# Reshaping a minibinder for a UPF0033 domain protein

The target is a UPF0033 domain-containing protein from Gammaproteobacteria.

Target sequence: MMWFFGKKPARQSVTVKCEGRVVDIHELGSIHIQVSIDCRGAVCPRPQMLTMKALDQMQEGEVVELLVDNPGSAEAIPAMTLTLGSFHLATIRETDYWSIYLRKGATDSTGQT

Starting binder: DDDEEELERFLEKMFKAFVRAVRIYAKNGKDVKKFVRADVKFIENLIRSVRNNPKLRRIAKKFDRLMEEFIERELKKLN

In silico complex, binder last:
């Protein structure tokens, strides 16, 4: 299954893959994004589930971008990185949503070794 | 129902990861309280998101309880 559950019965979430995009983040500089997931319109826990699934499929050091408009998800997703051993790079508040940037850690989804 | 199975599977994975993370953080002297705070926020949001489906809410509360009991046990060992 190459695509996420986003083959998509509902409008709760949309999975978007990026083919290596560079984003300029103010205090972090240029960041290469391997995966971007647009979760706007999705309610908790869908964005969190998609985040964990994406991190599981990523290589160490890769960055995922998440777009969320649910305040609970915007709080919970950075907190998940502590549990999963990944790194929260930034949360940027846009007008009506948040852009969240996470880097896959060495001890995260495979750090069970 | 796919939503119920998916939620339960997700929570099982998160619970296993949480247990492991707590043990690693405790072993390395890191702040276990940060995980407790994050867990409460995560569960509150989960319960809110499934409030109109009693079966999903029951599943979320089940894992919230399991996490709380585990954290209480591990915090006791640290003191």
């Amino acid at each position: 299954m190459m695509w996420f559950f986003g083959k998509k019965p509902a409008r709760q979430s949309v999975t978007v893959k990026c083919e290596g995009r560079v984003v300029d983040i103010h205090e972090l500089g240029s960041i290469h994004i391997q995966v971007s997931i647009d979760c706007r319109g999705a309610v908790c826990p869908r964005p969190q589930m998609l985040t964990m699934k994406a991190l599981d499929q990523m290589q160490e050091g890769e960055v995922v971008e998440l777009l969320v408009d649910n305040p609970g998800s915007a709080e919970a997703i950075p907190a998940m990185t502590l549990t999963l051993g990944s790194f929260h790079l930034a949360t940027i508040r846009e007008t009506d949503y948040w852009s969240i940037y996470l880097r896959k850690g060495a001890t995260d989804s495979t750090g069970q070794t | 129902d796919d939503d119920e199975e998916e939620l339960e599977r997700f929570l099982e994975k998160m619970f296993k990861a949480f247990v492991r993370a707590v043990r690693i953080y405790a072993k390395n002297g890191k702040d276990v309280k940060k995980f407790v705070r994050a867990d409460v926020k995560f569960i509150e949001n989960l319960i809110r998101s499934v409030r109109n489906n009693p079966k999903l809410r029951r599943i979320a509360k089940k894992f919230d309880r399991l996490m709380e009991e585990f954290i209480e046990r591990e915090l006791k060992k640290l003191n």

Every structure and every change in binding described here is a computed prediction, and none is a measurement.

## 1. What does F18L/K41E do?

In the binder's first helix, F18 only grazes target T83, while K41, in its second, forms a salt bridge with target E75. The variant is a poorer predicted binder than the start and has no reliable pose. Placing one carboxylate opposite another probably turns attraction into repulsion, though the smaller side chain at position 18 may also matter.

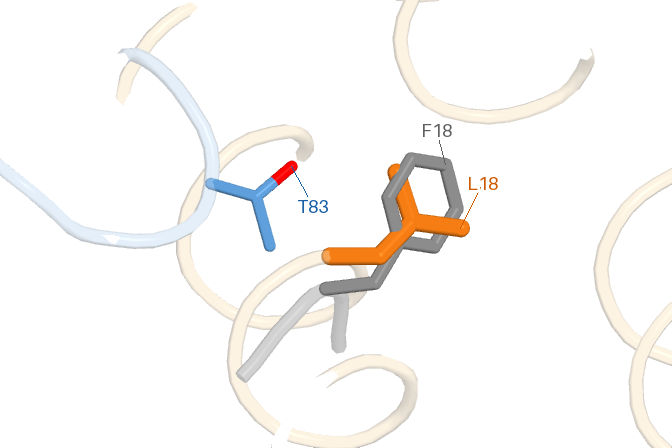
F18L is shown near target T83, with the old side chain gray, the new one orange and the target residue blue. The close-ups each come from a single predicted structure, whose polar contacts are dashed; a bond that most other predictions lack is treated as absent in the text.

## 2. How does E6Q fare?

Binder E6, in helix 1, pairs its charge with target R46 and lies against target M49. Glutamine here makes a poorer predicted binder, whose placement is uncertain. The two side chains are nearly the same size, so the missing negative charge is the likely cause.

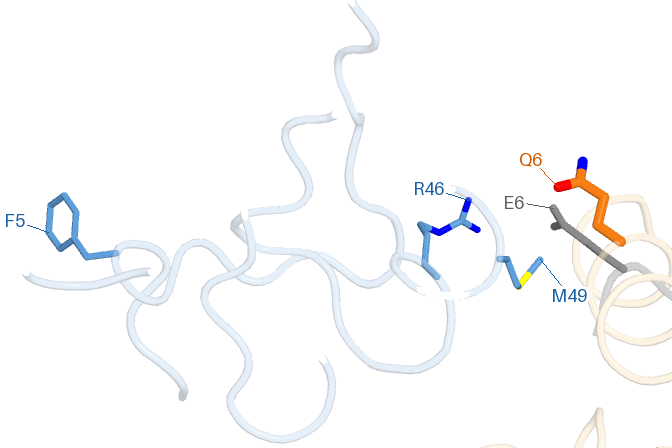
E6Q is shown with target F5, R46 and M49.

## 3. What happens with L46K?

Binder L46, in helix 2, rests on target P45. The variant is a far poorer predicted binder, with no dependable pose. A proline ring offers a nonpolar surface, and covering it with lysine would probably take water away from a charged group without supplying a partner.

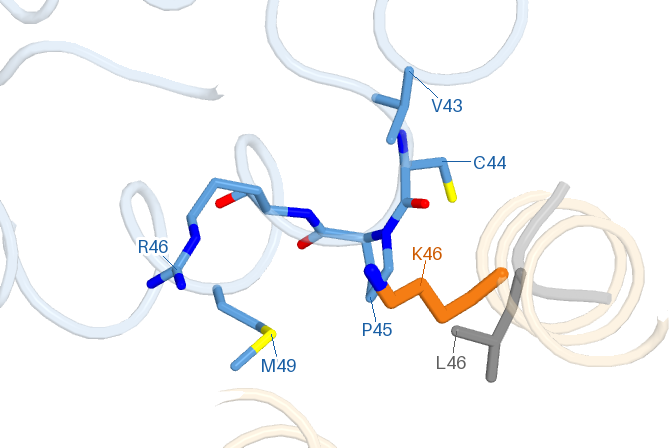
L46K is laid onto the earlier design's pose, beside target C44, P45 and R46.

## 4. What follows from K41Y?

Tyrosine replaces the binder lysine that bridges to target E75. The result is about as good a predicted binder as the start, which remains the running best. Y41 only brushes target E75, and binder L7 gains a contact with target F5. Either the salt bridge is worth little or the new packing offsets its loss.

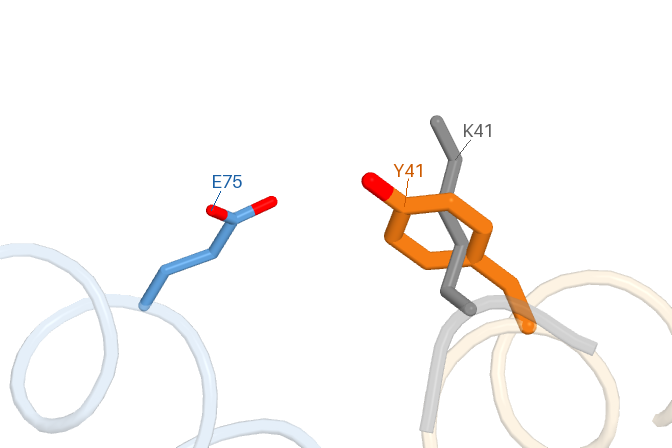
K41Y is shown by target E75, with the old binder laid onto the new pose.

## 5. How does R20E/A38R compare?

Neither R20 in the binder's first helix nor A38 in its second has a lasting contact with the target. Together the mutations give a much poorer predicted binder that cannot be placed reliably. One reverses a charge and the other adds charge and bulk, but the contacts do not reveal which does the harm.

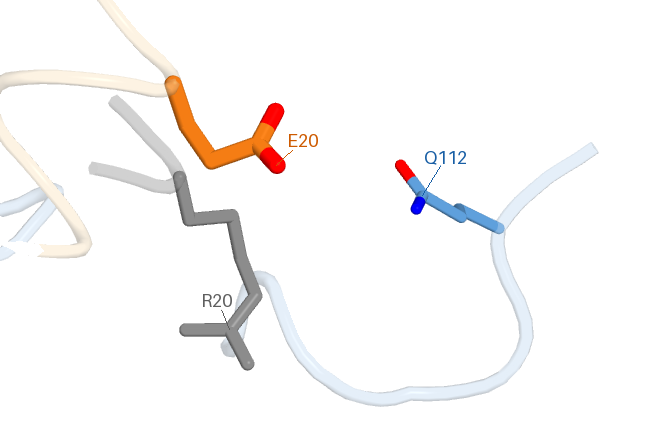
R20E is shown near target Q112.

## 6. What does F10L change?

The ring of binder F10, in helix 1, sits against target Q48, M49 and M52. With leucine, the design is a poorer predicted binder and its pose is unresolved. Flexible methionines fit well around aromatic rings, and leucine, although hydrophobic, probably covers too little of this target helix.

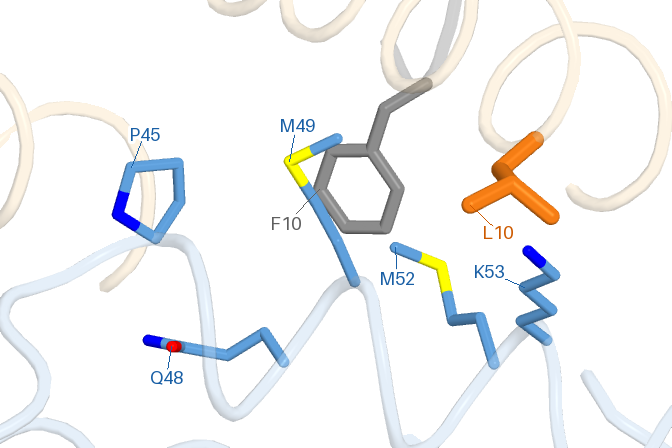
F10L is shown among target Q48, M49 and M52.

## 7. Where does F10S/A38T lead?

Serine replaces the same binder ring over target Q48, M49 and M52, and threonine replaces binder A38, which has no regular partner. This is a far poorer predicted binder, without a trustworthy pose. Small, polar serine plausibly gives up more packing than leucine does, but A38T may share the blame.

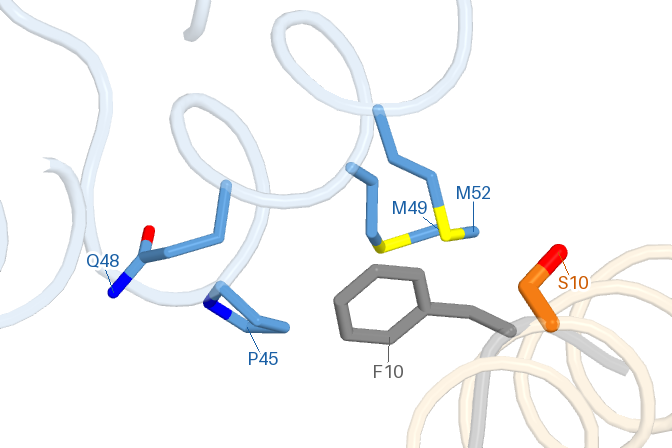
F10S is laid onto the earlier design's pose, near target Q48, M49 and M52.

## 8. What is the effect of R20S?

Binder R20, which holds no steady contact with the target, now changes alone. The variant is a poorer predicted binder with an uncertain pose, and the contacts do not explain why. Arginine may help through long-range electrostatics, or because it favors a helix more than serine does.

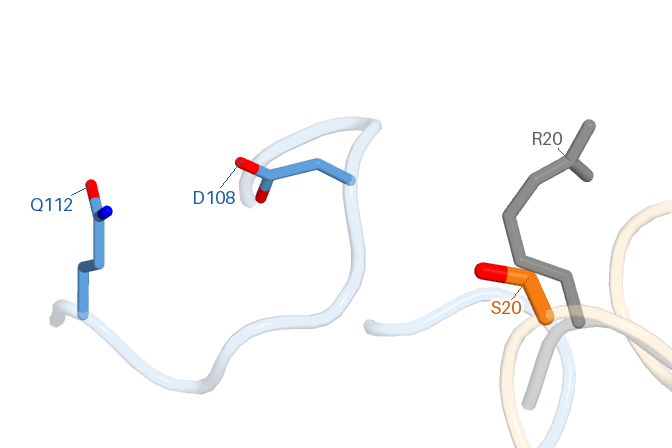
R20S is shown with target D108 and Q112.

## 9. How does A17K/D39H fare?

Binder A17, in helix 1, lightly touches target T83 and L84, while binder D39, in helix 2, has no consistent partner. The pair makes a better predicted binder and becomes the running best.

K17 lies along target L84 and forms a salt bridge with target D108, using both its hydrocarbon stem and its charged tip. H39 packs against target L82 and T83 and hydrogen-bonds to the latter. Both helices appear to grip this region more fully, though neither mutation can be credited alone.

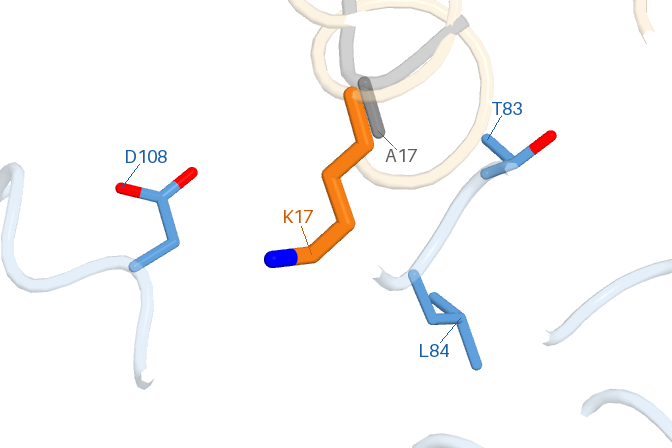
A17K is shown beside target T83, L84 and D108.

## 10. What happens with F42I?

In the running best, binder F42 reaches from helix 2 across target A76, A79 and M80. Isoleucine gives a poorer predicted binder. It keeps target A79 and M80 but loses A76, and the pose moves. Binder L46 gains target Q48, while binder K17 and H39 lose their packing on target L84 and T83, respectively. The broad ring probably helps seat both helices.

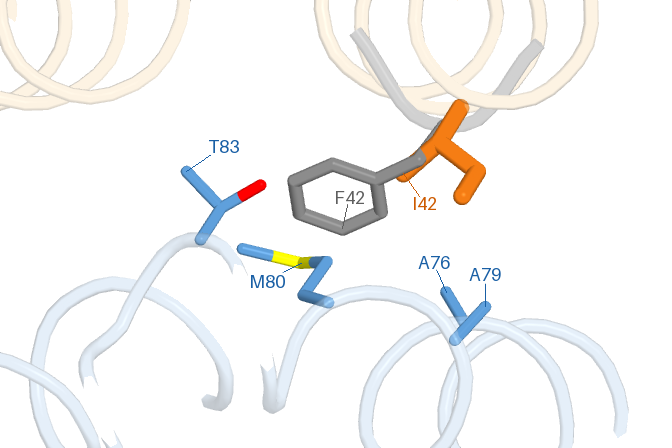
F42I is shown against target A76, A79, M80 and T83.

## 11. What does R20H/S49L do?

Binder R20 now skims target D108 and T110, and binder S49, in helix 2, touches target C44. The variant is a poorer predicted binder than the running best. H20 has no stable contact, L49 still meets target C44, and the binder shifts. Leucine may crowd this target loop, but losing arginine could be enough, as R20S suggests.

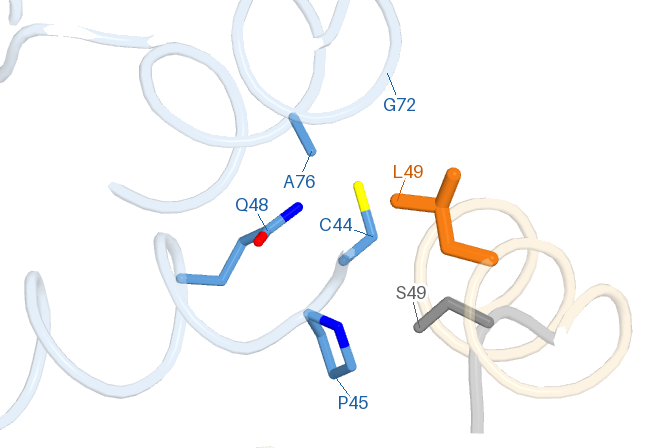
S49L is shown near target C44, P45 and Q48.

## 12. How does D3P compare?

Binder D3 lies at the beginning of helix 1, with no persistent target contact. The variant is neither a better nor a poorer predicted binder, and it is not kept. P3 also finds no partner, although the pose changes. Proline is probably tolerated because a helix's first turn does not need the backbone hydrogen bond donor that proline lacks.

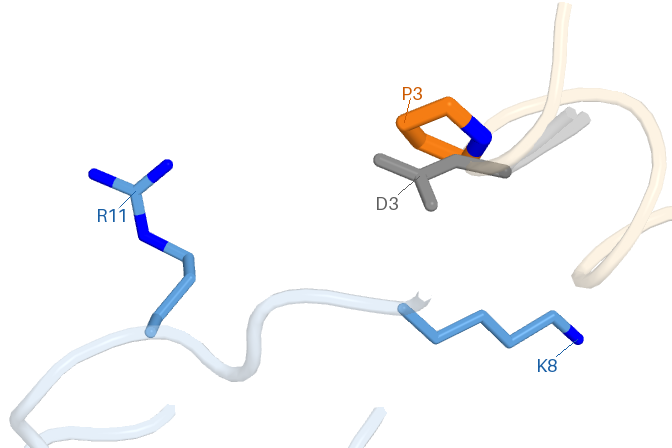
D3P is shown with target K8 and R11.

## 13. What follows from D3Q/F42S?

Binder D3 has no regular partner, whereas binder F42 covers target A76, A79 and M80. Changing both yields a poorer predicted binder. Q3 stays unengaged and S42 reaches only target A76. Binder K17 trades target L84 for M52, and binder L46 picks up target P45. Given the results of D3P and F42I, the missing ring is the likelier cause.

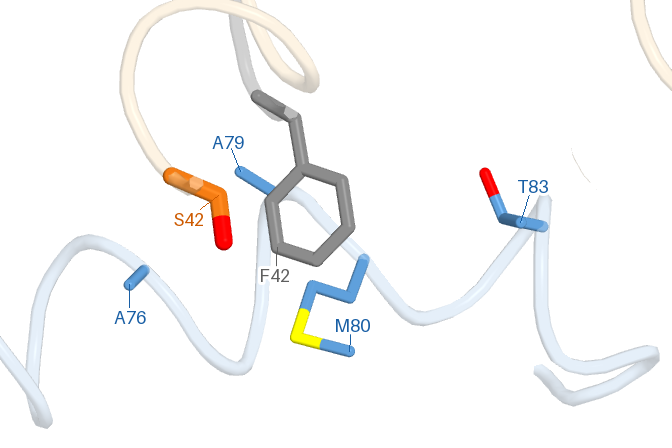
F42S is shown beside target A76, A79, M80 and T83.

## 14. What does N45L change?

Binder N45 sits in helix 2, about a turn from F42, without a lasting hold on the target. With leucine, the design is a far better predicted binder, so N45L joins A17K/D39H in the running best.

L45 packs against target E75 and A76. Elsewhere, binder E6 regains its salt bridge with target R46, binder K17 meets target M52, and binder K41 leans on target E75. Leucine suits both alanine's methyl group and glutamate's hydrocarbon stem, so it probably extends the nonpolar interface and steadies the whole binder.

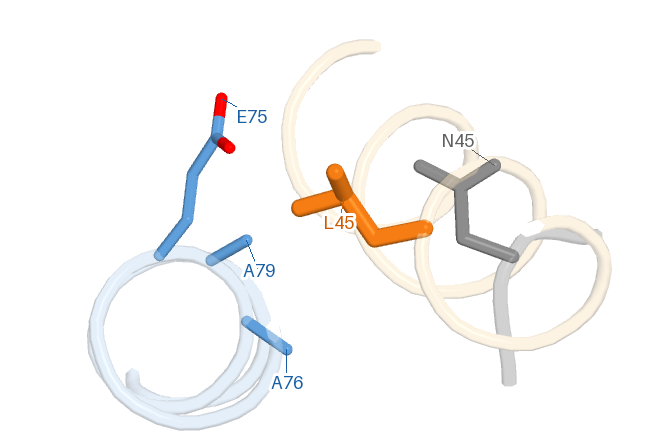
N45L is shown with target E75, A76 and A79.

## 15. Where does E6V/H39T lead?

Binder E6 bridges to target R46 and touches target M49, while binder H39 both packs against and hydrogen-bonds to target T83. The variant is a much poorer predicted binder than the running best.

V6 keeps target M49 but cannot form the salt bridge, and T39 retains only the hydrogen bond. Binder L7 and L46 also let go of target M49 and P45, respectively. The lost charge probably contributes, as with E6Q, but the cost of H39T cannot be separated out.

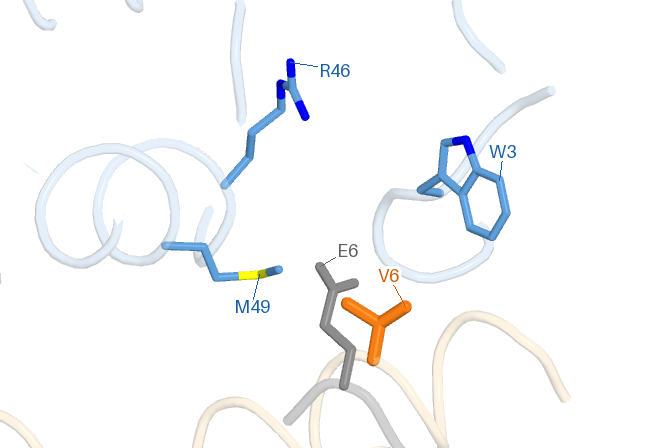
E6V is shown near target W3, R46 and M49.

## 16. What is the effect of A38Q?

Binder A38 makes only glancing contact with target A79. Glutamine produces a far poorer predicted binder. Q38 reaches target L82 and binder F42 gains target A76, but helix 1 suffers: binder E6, L7 and F10 lose their links to target R46, M49 and M80, respectively.

A larger side chain here may wedge the binder out of position. That would also fit the variants containing A38R and A38T, although each carries a second mutation.

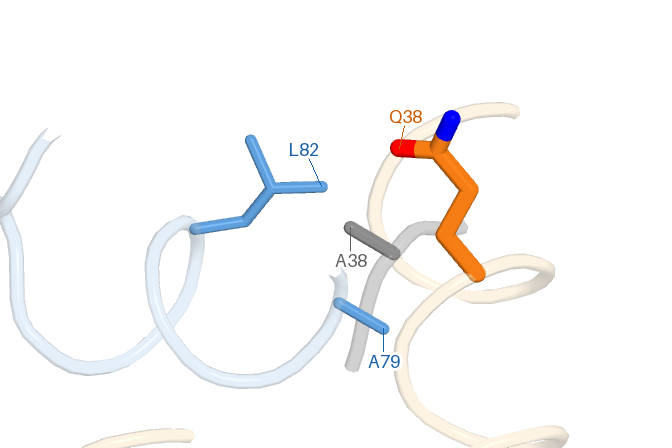
A38Q is shown beside target A79 and L82.

## 17. How does F35L fare?

Binder F35, in helix 2, lies over target L82 and T83. The variant is a better predicted binder and takes over as the running best. L35 keeps only target L82, which binder K34 now touches too. The smaller hydrophobic side chain may let this stretch of helix settle more comfortably against the target.

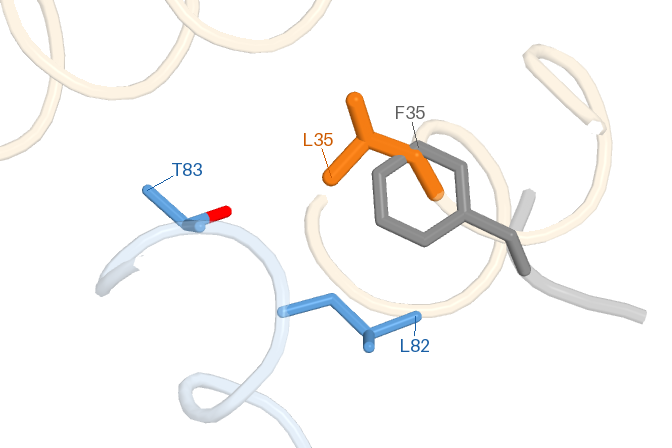
F35L is shown with target L82 and T83.

## What this target wants from a binder

The best design overall carries A17K/F35L/D39H/N45L. It is a far better predicted binder than the start, and its interface is modelled with confidence.

Final binder: DDDEEELERFLEKMFKKFVRAVRIYAKNGKDVKKLVRAHVKFIELLIRSVRNNPKLRRIAKKFDRLMEEFIERELKKLN

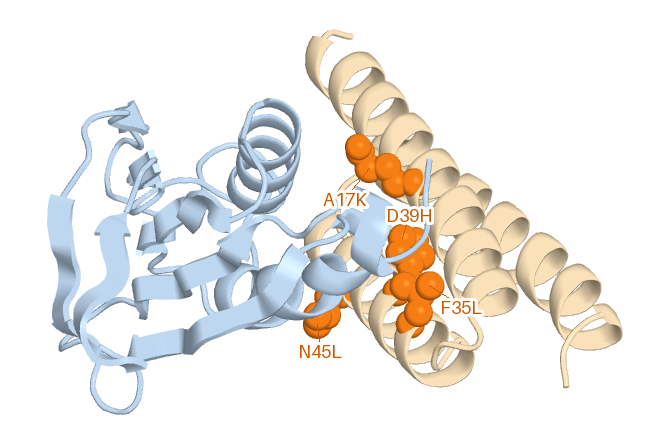
The final complex is shown with the target pale blue, the binder pale orange and the side chains that differ from the start as orange spheres.

The predictions favor a broad nonpolar face built from two binder helices. On helix 1, aromatic F10 and hydrophobic M14 together cover the target's M49, M52, M80 and L84. On helix 2, the preferred residues are phenylalanine at 42 over target A79 and M80, leucine at 45 against target E75 and A76, leucine at 46 on target P45, and leucine at 35 on target L82.

Around that face, they favor matched polar groups. Binder position 6 does best with a negative charge for target R46. Binder K17 and H39 are supported as a pair: the histidine hydrogen-bonds to target T83, and the lysine finds an acidic partner, which in the final model is target D56 rather than D108. Binder K41 bridges to target E75, though tyrosine is tolerated there in the starting design.

The predictions argue against shrinking binder F10 or F42, putting lysine at 46, neutralizing E6 or enlarging A38. They also favor keeping binder R20, even though it has little direct contact with the target.